User: The target is the bacterial cell division protein ZapD.

Target sequence: MSPRYQIFEQPLNERIRMCLRVETLMKRFHYFASLKGDWSAYSALLTILELTALLERGDLKQELMKELERQHASLKALSKHQGIDHSKLDLILGKQKHSLDRLHQLDGKLGEHLKRVDFLLGIKQRTSIPGGTCDFDMPQLRFWLNQTHEERLSDLHEWVAPYTKLEEVIGLILTTIRDSASAKAVVAEKGFYQQSLDTKQSTQLIRISLDSKELIYPEISAGKHRYSVRFRQINPGDAMVTQVKQDVKFLLSRCSL

Starting minibinder: MSEERRKKLRYAISKAITYMNILKPDNATLDDLREFIKAYGKDQGFDDTTIAQVFEVYMEMMA

Predicted structure:
Amino acid sequence: MSPRYQIFEQPLNERIRMCLRVETLMKRFHYFASLKGDWSAYSALLTILELTALLERGDLKQELMKELERQHASLKALSKHQGIDHSKLDLILGKQKHSLDRLHQLDGKLGEHLKRVDFLLGIKQRTSIPGGTCDFDMPQLRFWLNQTHEERLSDLHEWVAPYTKLEEVIGLILTTIRDSASAKAVVAEKGFYQQSLDTKQSTQLIRISLDSKELIYPEISAGKHRYSVRFRQINPGDAMVTQVKQDVKFLLSRCSL
Amino acid sequence: MSEERRKKLRYAISKAITYMNILKPDNATLDDLREFIKAYGKDQGFDDTTIAQVFEVYMEMMA
């Protein structure tokens, strides 16, 4: 079942880019882990390896804490203002404090818990080789895939557990940023739209919503001083991607929290 | 109005919109919105005339 609206997002800084990448990989993990097929379990496992590689640099924890502190300071300054929902404010502030505590509880470098798992190391070493995890290459993998869904899921949950703590924090950060903007209707004349970026407004994220019946997609580019949206379509006969030449109505959100 | 003050006004409008999108009461009245913009505008150092302009721009954007 296709969603009624398609949503496309462009992060405007590295911190939010990493948040979106982890969010995407965690969604993929949950999807494949929920399916009973052995190849779905393998796909969930590969997603864990991809998360580990993404997080290997070791600075995301500090960046998430900085973002939470930035958002918390901005919102806490509103505690004295009338005209806002103070119950909503207190709830968000409390969730931010809880998320900071969760991050403080994460020990060491993310992914260290997996470095001593020979099974995962064996798969990681072979992922760069096309077809490198056949049964004859790695019978241990075939053995694991032949286990029950419940047995495989138990392993997957153990291996992913530190990353689920990041997922919760990232979810709060992104939800607050996404909620900070109202969608507005705009038109891309001849399939093109651009707007300047004011560096003082600190735009974090561009969100575009399209009716799923449009059968087109946006390419979003952002520089220091402006961003642009080009709408594209795939021509069925020659598989070439062309720019849409008609005017395109779409919903635009500039998330500047 | 000076260029510096115009930039400060645009920033204040942007932040007011951001905060109201997150924190607006479910049944917000026009008085709720006016009171928030008044309090926030005073924190930014705006006089009452400028605060009224911020409110009008906010209402136009919500239309």

Model: Every structure and binding effect here is a computer prediction rather than a measurement.

User: What does the binder replacement L23N do?

Model: Predicted affinity decreases sharply. In helix 1, L23 rests against target I84, K88 and L89 and shares a backbone hydrogen bond with D85. The mutant cannot be placed reliably, probably because polar asparagine suits this greasy patch poorly. The start remains the incumbent.

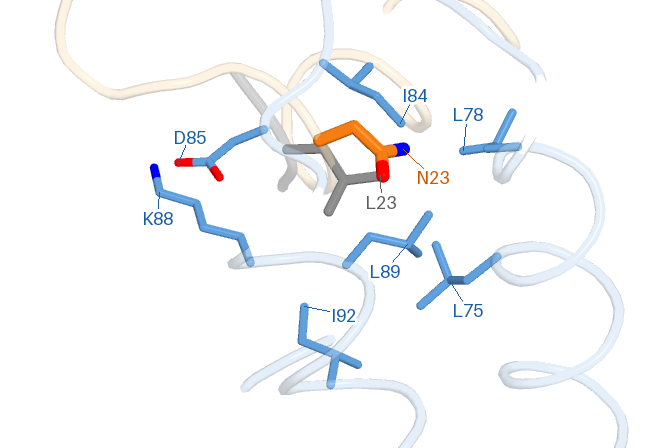
L23N overlaid on the earlier pose, with the old side chain gray, the new orange and target residues, including I84, K88 and L89, blue. Each close-up shows one of several predicted models, with close polar atoms joined by dashes; the discussion ignores those that don't recur across predictions.

User: And F36Y?

Model: It is expected to reduce affinity. F36, in helix 2, nestles among target L78, H81, G83 and I84. Tyrosine adds only a hydroxyl, yet the binding mode becomes uncertain, suggesting little room for a polar tip.

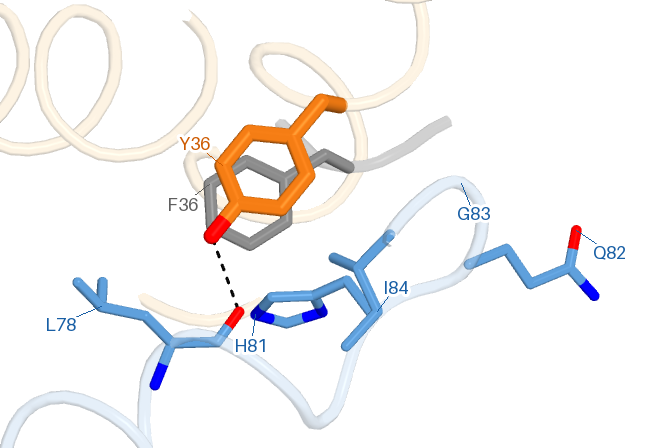
F36Y beside target L78, H81, G83 and I84.

User: What about E35F+F36S?

Model: The modelled interface deteriorates badly. Binder E35 only grazes target Q82, so losing the F36 ring seems the likelier cause, although no dependable complex emerges to show it.

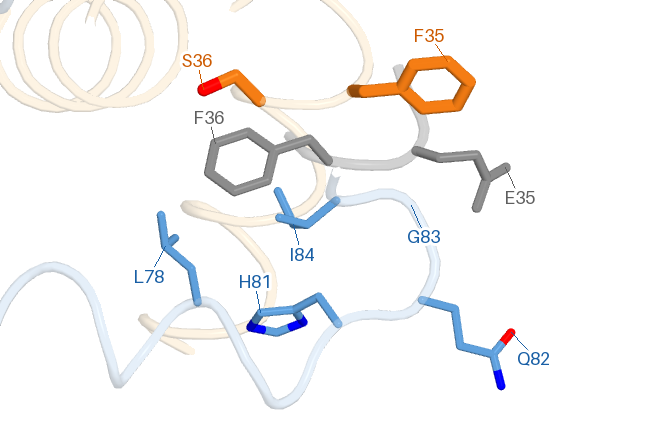
E35F+F36S near target L78, H81, Q82 and I84.

User: How does R10N+A39L fare?

Model: Predicted affinity decreases steeply. Binder R10 hardly reaches target Q201, while A39 lies against target H81. Leucine may crowd that histidine, but the mutant's placement is unreliable and neither replacement is isolated.

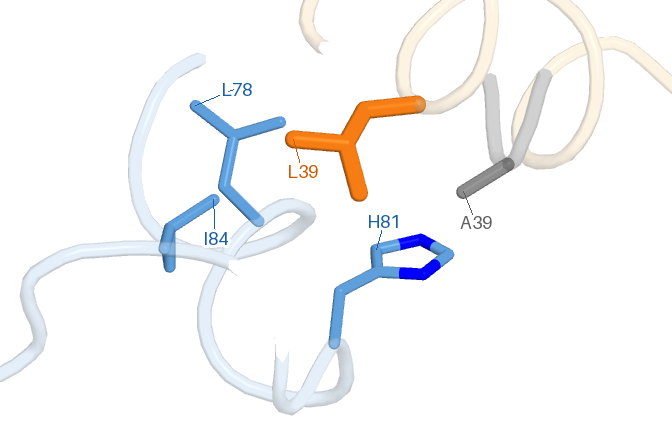
A39L with target L78, H81 and I84.

User: What happens with Y19H+I22D?

Model: This pair is expected to reduce affinity greatly. On helix 1, Y19 covers target L75 and L78, and I22 meets target S180 and L257. No trustworthy arrangement remains, plausibly because polar and charged groups make poor partners for those leucines.

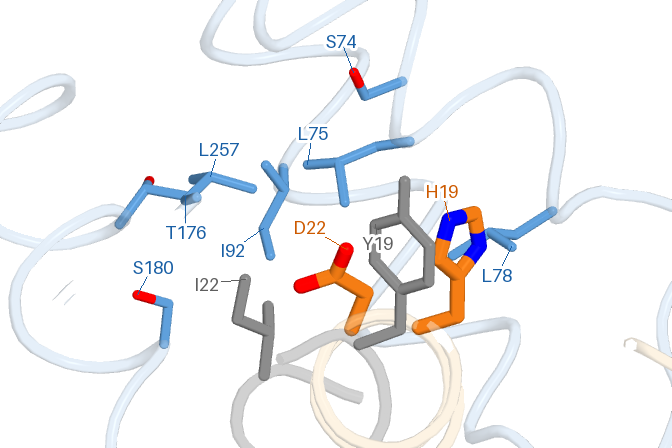
Y19H+I22D overlaid on the earlier pose, near target L75, L78, S180 and L257.

User: And D32N+F36H?

Model: Predicted affinity again decreases sharply, with no clear binding mode. Binder D32 only brushes target G83. Histidine may be too polar for the F36 site, though either replacement could contribute.

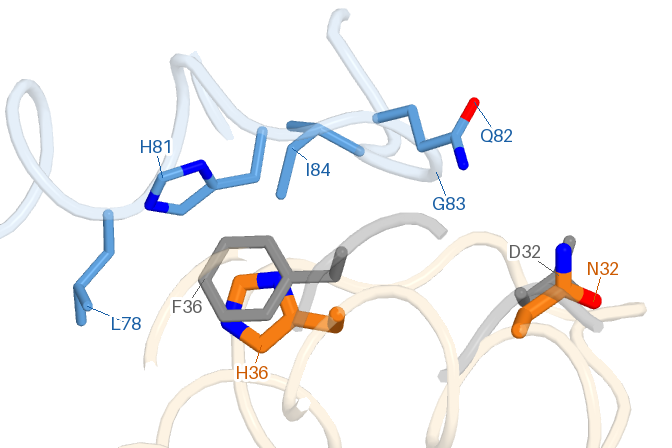
D32N+F36H beside target L78, H81, G83 and I84.

User: What does L23I+Y40T do?

Model: The modelled interface deteriorates. Binder Y40 scarcely meets target H81, whereas L23 fits against target I84 and L89. Isoleucine's different branching might spoil that fit, but the mutant's contacts are too uncertain to tell.

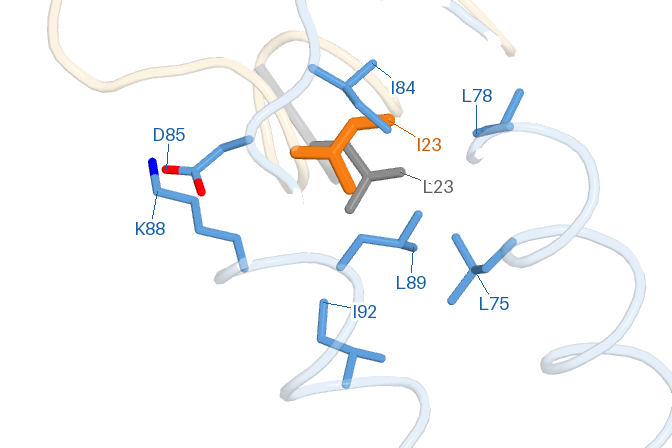
L23I among target I84, K88 and L89.

User: How about K24A+E35K?

Model: Predicted affinity increases, making this mutant the incumbent. In the binder's loop, A24 keeps the backbone hydrogen bond to target K88, and K35 now leans on target Q82, although P25 loses target G83. The added packing may help, as may removing a positive charge near K88.

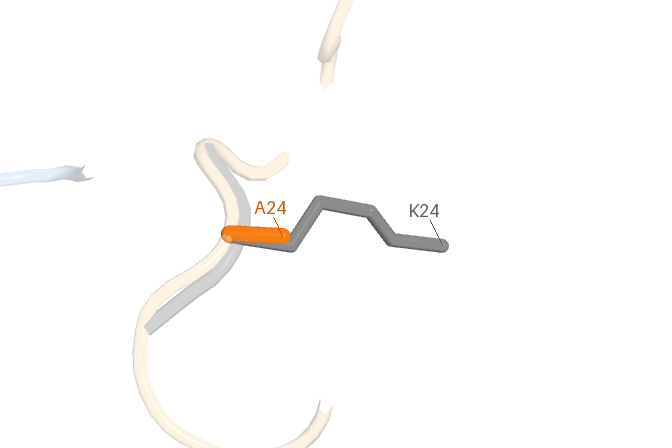
K24A, with no target residue close enough to draw.

User: And K15R+A39S?

Model: The modelled interface improves, and both replacements carry forward. Where binder K15 only skimmed the target, R15 hydrogen-bonds to the backbone of S256. S39 keeps alanine's packing against target H81 and adds a hydrogen bond. Binder D43 trades its own bond to H81 for a salt bridge with target K80, also seen in the start, while I22 and Y40 pick up target D179 and H81, respectively. Either replacement could be responsible.

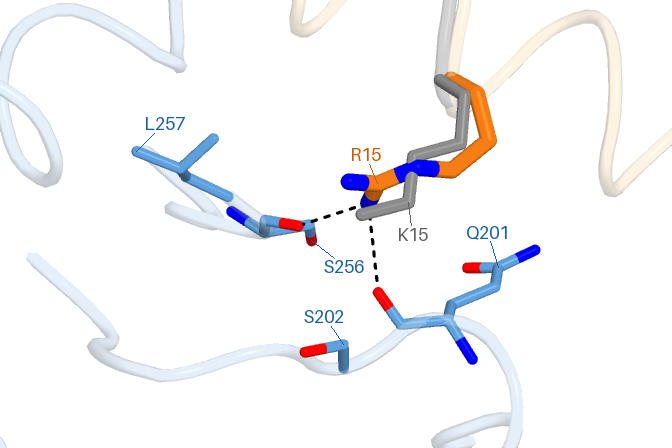
K15R near target Q201, S202, S256 and L257.

User: What does I17H do?

Model: Predicted affinity is essentially unchanged, so the incumbent stays. Binder I17 barely reaches target S180, while H17 settles against A181 and S182 and hydrogen-bonds to the latter. The cost of stripping water from histidine may offset these contacts.

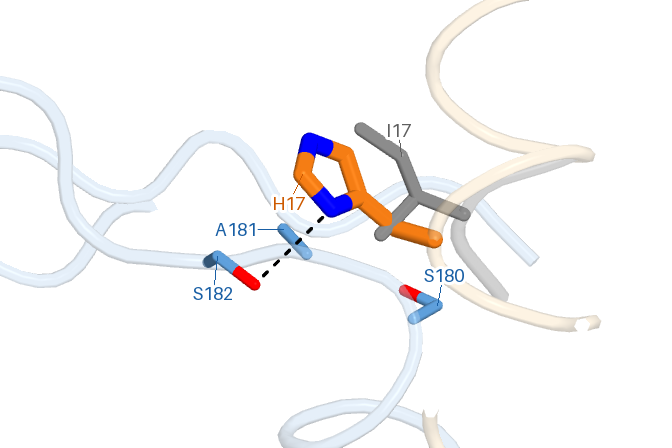
I17H, with the old binder overlaid on the new pose, beside target S180, A181 and S182.

User: What about Y19Q+P25N?

Model: It is expected to reduce affinity substantially. Y19 has no stable contact in this incumbent, and Q19 merely grazes target S74, L78 and L257. Binder N25 hydrogen-bonds to target D85, where proline packed. Other hydrogen bonds appear, but binder D26 loses its salt bridge to target K88, so perhaps proline holds the loop in shape.

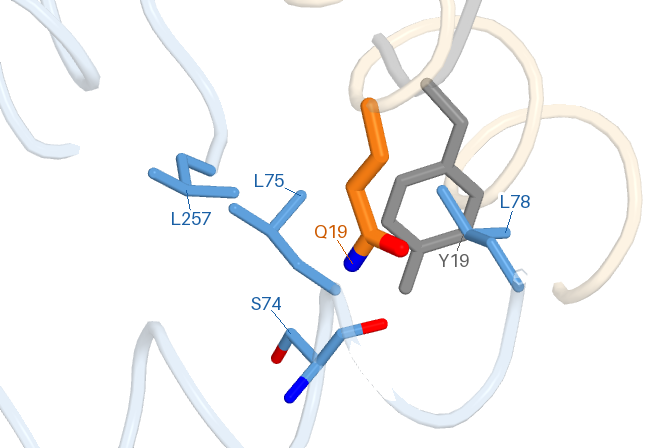
Y19Q near target S74, L75, L78 and L257.

User: And Y11R+R15K?

Model: Predicted affinity holds about level, and the incumbent is kept. Binder Y11 lay against target Q201; R11 forms a salt bridge with D198 but sits against the like-charged K200. K15 gives up the bond to target S256. These gains and losses may cancel.

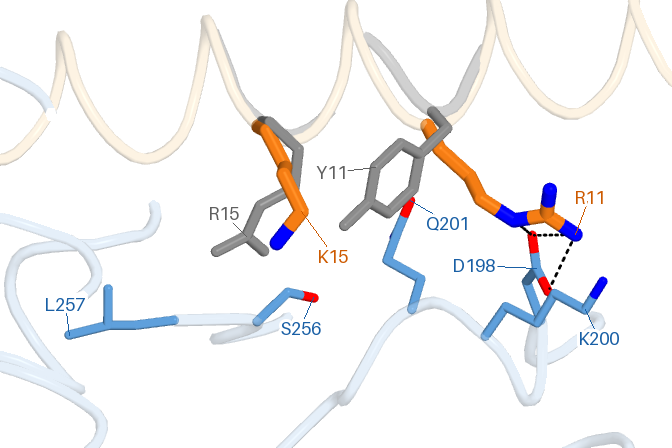
Y11R+R15K with target D198, K200, Q201 and S256.

User: How does Y11H+F36H fare?

Model: The modelled interface deteriorates. Binder H11 loses target Q201, and H36 exchanges packing on target H81 and I84 for a hydrogen bond to the Q82 backbone. Binder R15 also releases target S256. The new polar bond apparently cannot repay these losses.

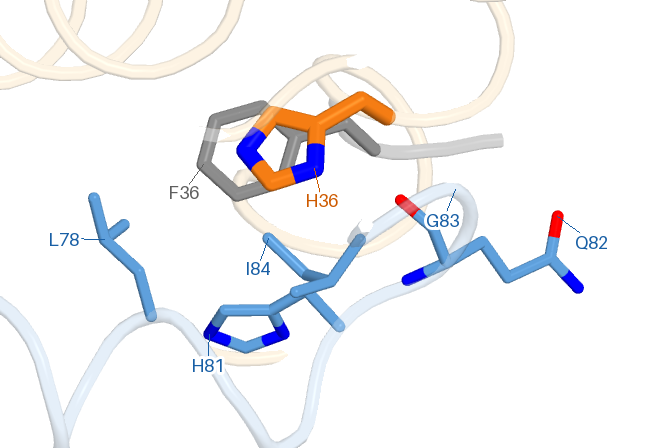
F36H beside target H81, Q82 and I84.

User: What happens with Y19L+I22W?

Model: Predicted affinity decreases. Binder L19 gains target L78, and W22 spreads beyond isoleucine's contact with target D179 to L75, I92, T176 and S180. However, binder L23 loses target L89 and Y40 loses H81, so the bulky ring may displace its neighbours.

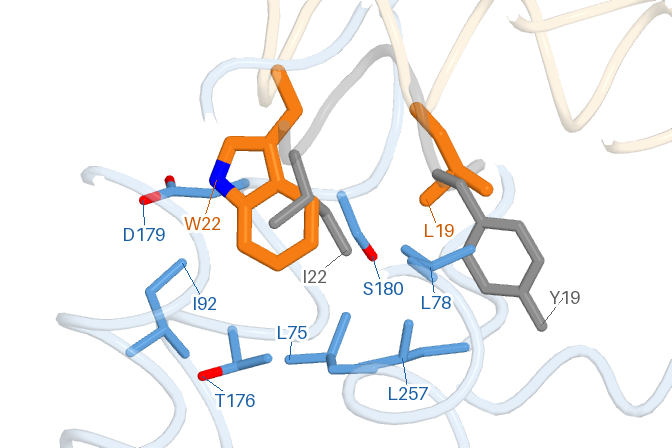
Y19L+I22W among target L75, L78, I92, T176 and D179.

User: And Y11R+Y19L?

Model: This mutant is expected to reduce affinity. R11 again pairs with target D198 beside K200, and L19 reaches target L78, but binder R15 approaches the positive target R70, and I22 and Y40 lose their packing. Y11R was tolerated alongside R15K, which casts suspicion on Y19L without isolating it.

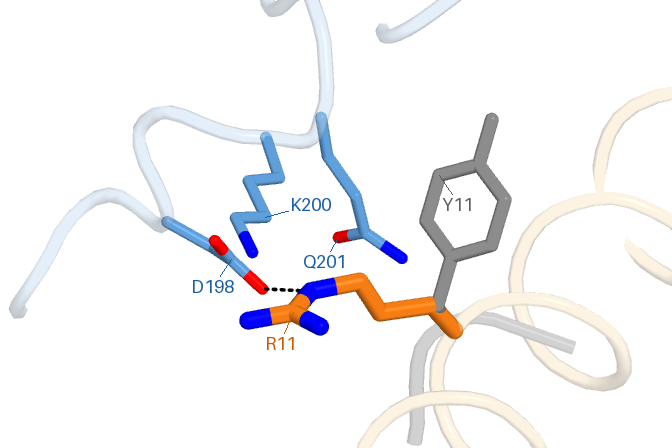
Y11R near target D198, K200 and Q201.

User: What does I13A do?

Model: It is expected to enhance affinity, and the mutant becomes the incumbent. Neither side chain at this helix 1 position steadily touches the target. Elsewhere, binder S14 and the M61 backbone gain hydrogen bonds to target Q201 and K184, while I22 loses D179 and Y40 loses H81. The effect looks indirect, perhaps a resettling of the helices.

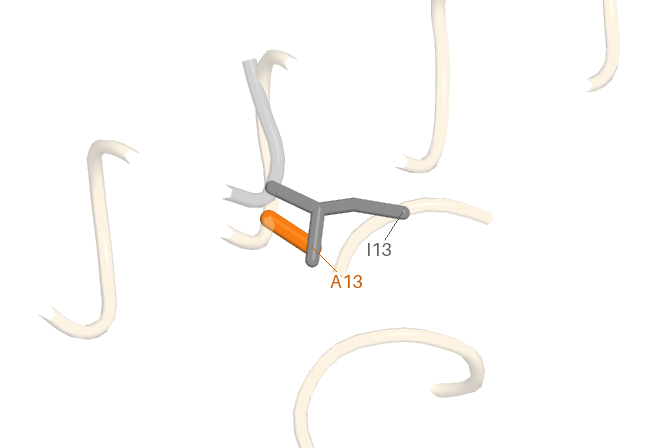
I13A, with no target residue near enough to show.

User: How about D32N alone?

Model: Predicted affinity decreases sharply. In this incumbent D32 rests on target G83, a contact asparagine loses. Binder Y11, T18 and Y19 also leave target K200, L257 and L78, respectively, as other helix 1 contacts form. The binder seems to shift, though the contacts do not explain why the charge matters.

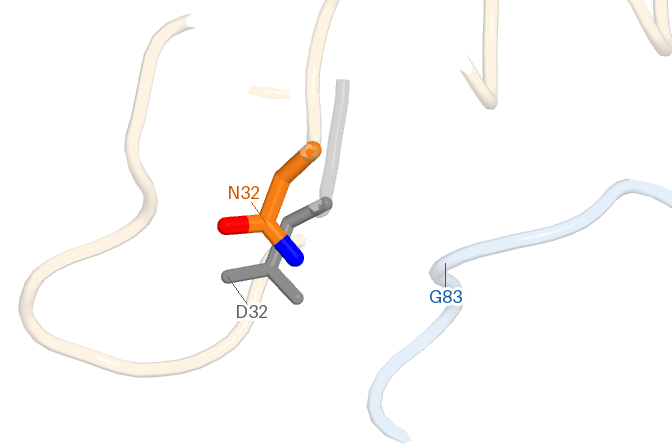
D32N beside target G83.

User: And L23M+F36L?

Model: The modelled interface deteriorates severely. Both positions keep their backbone hydrogen bonds, but M23 swaps target K88 for L78, and L36 retains packing on target I84 while losing L78, H81 and G83. Hydrophobicity without the matching shape appears insufficient.

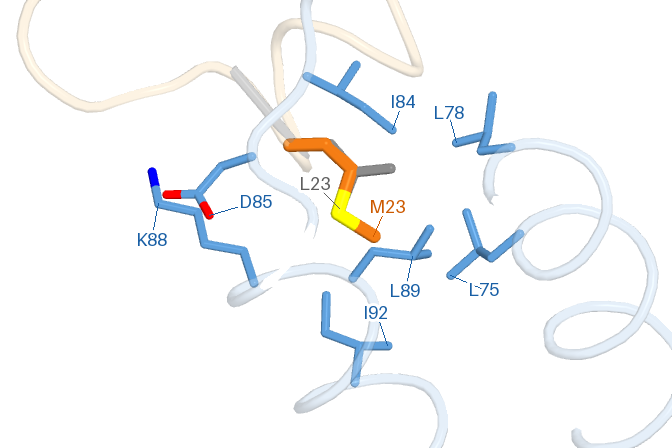
L23M among target L78, I84, K88 and L89.

User: Which design ranks highest, and what does this target want?

Model: The best carries I13A+K15R+K24A+E35K+A39S, with a confidently modelled interface and predicted affinity far above the start.

Its sequence: MSEERRKKLRYAASRAITYMNILAPDNATLDDLRKFIKSYGKDQGFDDTTIAQVFEVYMEMMA

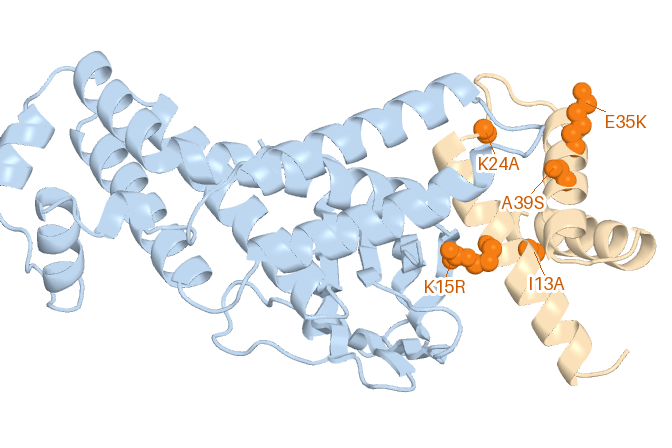
The final complex, with the target pale blue, the binder pale orange and side chains differing from the start as orange spheres.

The predictions favor a closely fitted hydrophobic centre: binder L23 against target I84, K88 and L89, and F36 against L78, H81, G83 and I84. Alongside, binder Y19 covers target L78, while T18 and I22 meet L257, although positions 19 and 22 change only in paired replacements and T18 is never varied.

Around that centre, they favor aspartate at binder position 32 and alanine at 13. A24 with K35, and R15 with the small, hydrogen-bonding S39, are favored as pairs. The best model also keeps binder N21 bonded to target S180 and S182, P25 in the loop, and salt bridges from binder D26 and D43 to target K88 and K80.

They disfavor polar or reshaped side chains at 23 and 36 and asparagine at 32. Less certainly, they argue against replacing Y19, adding charge or bulk at 22, or putting leucine at 39. Extra contacts alone do not guarantee higher predicted affinity.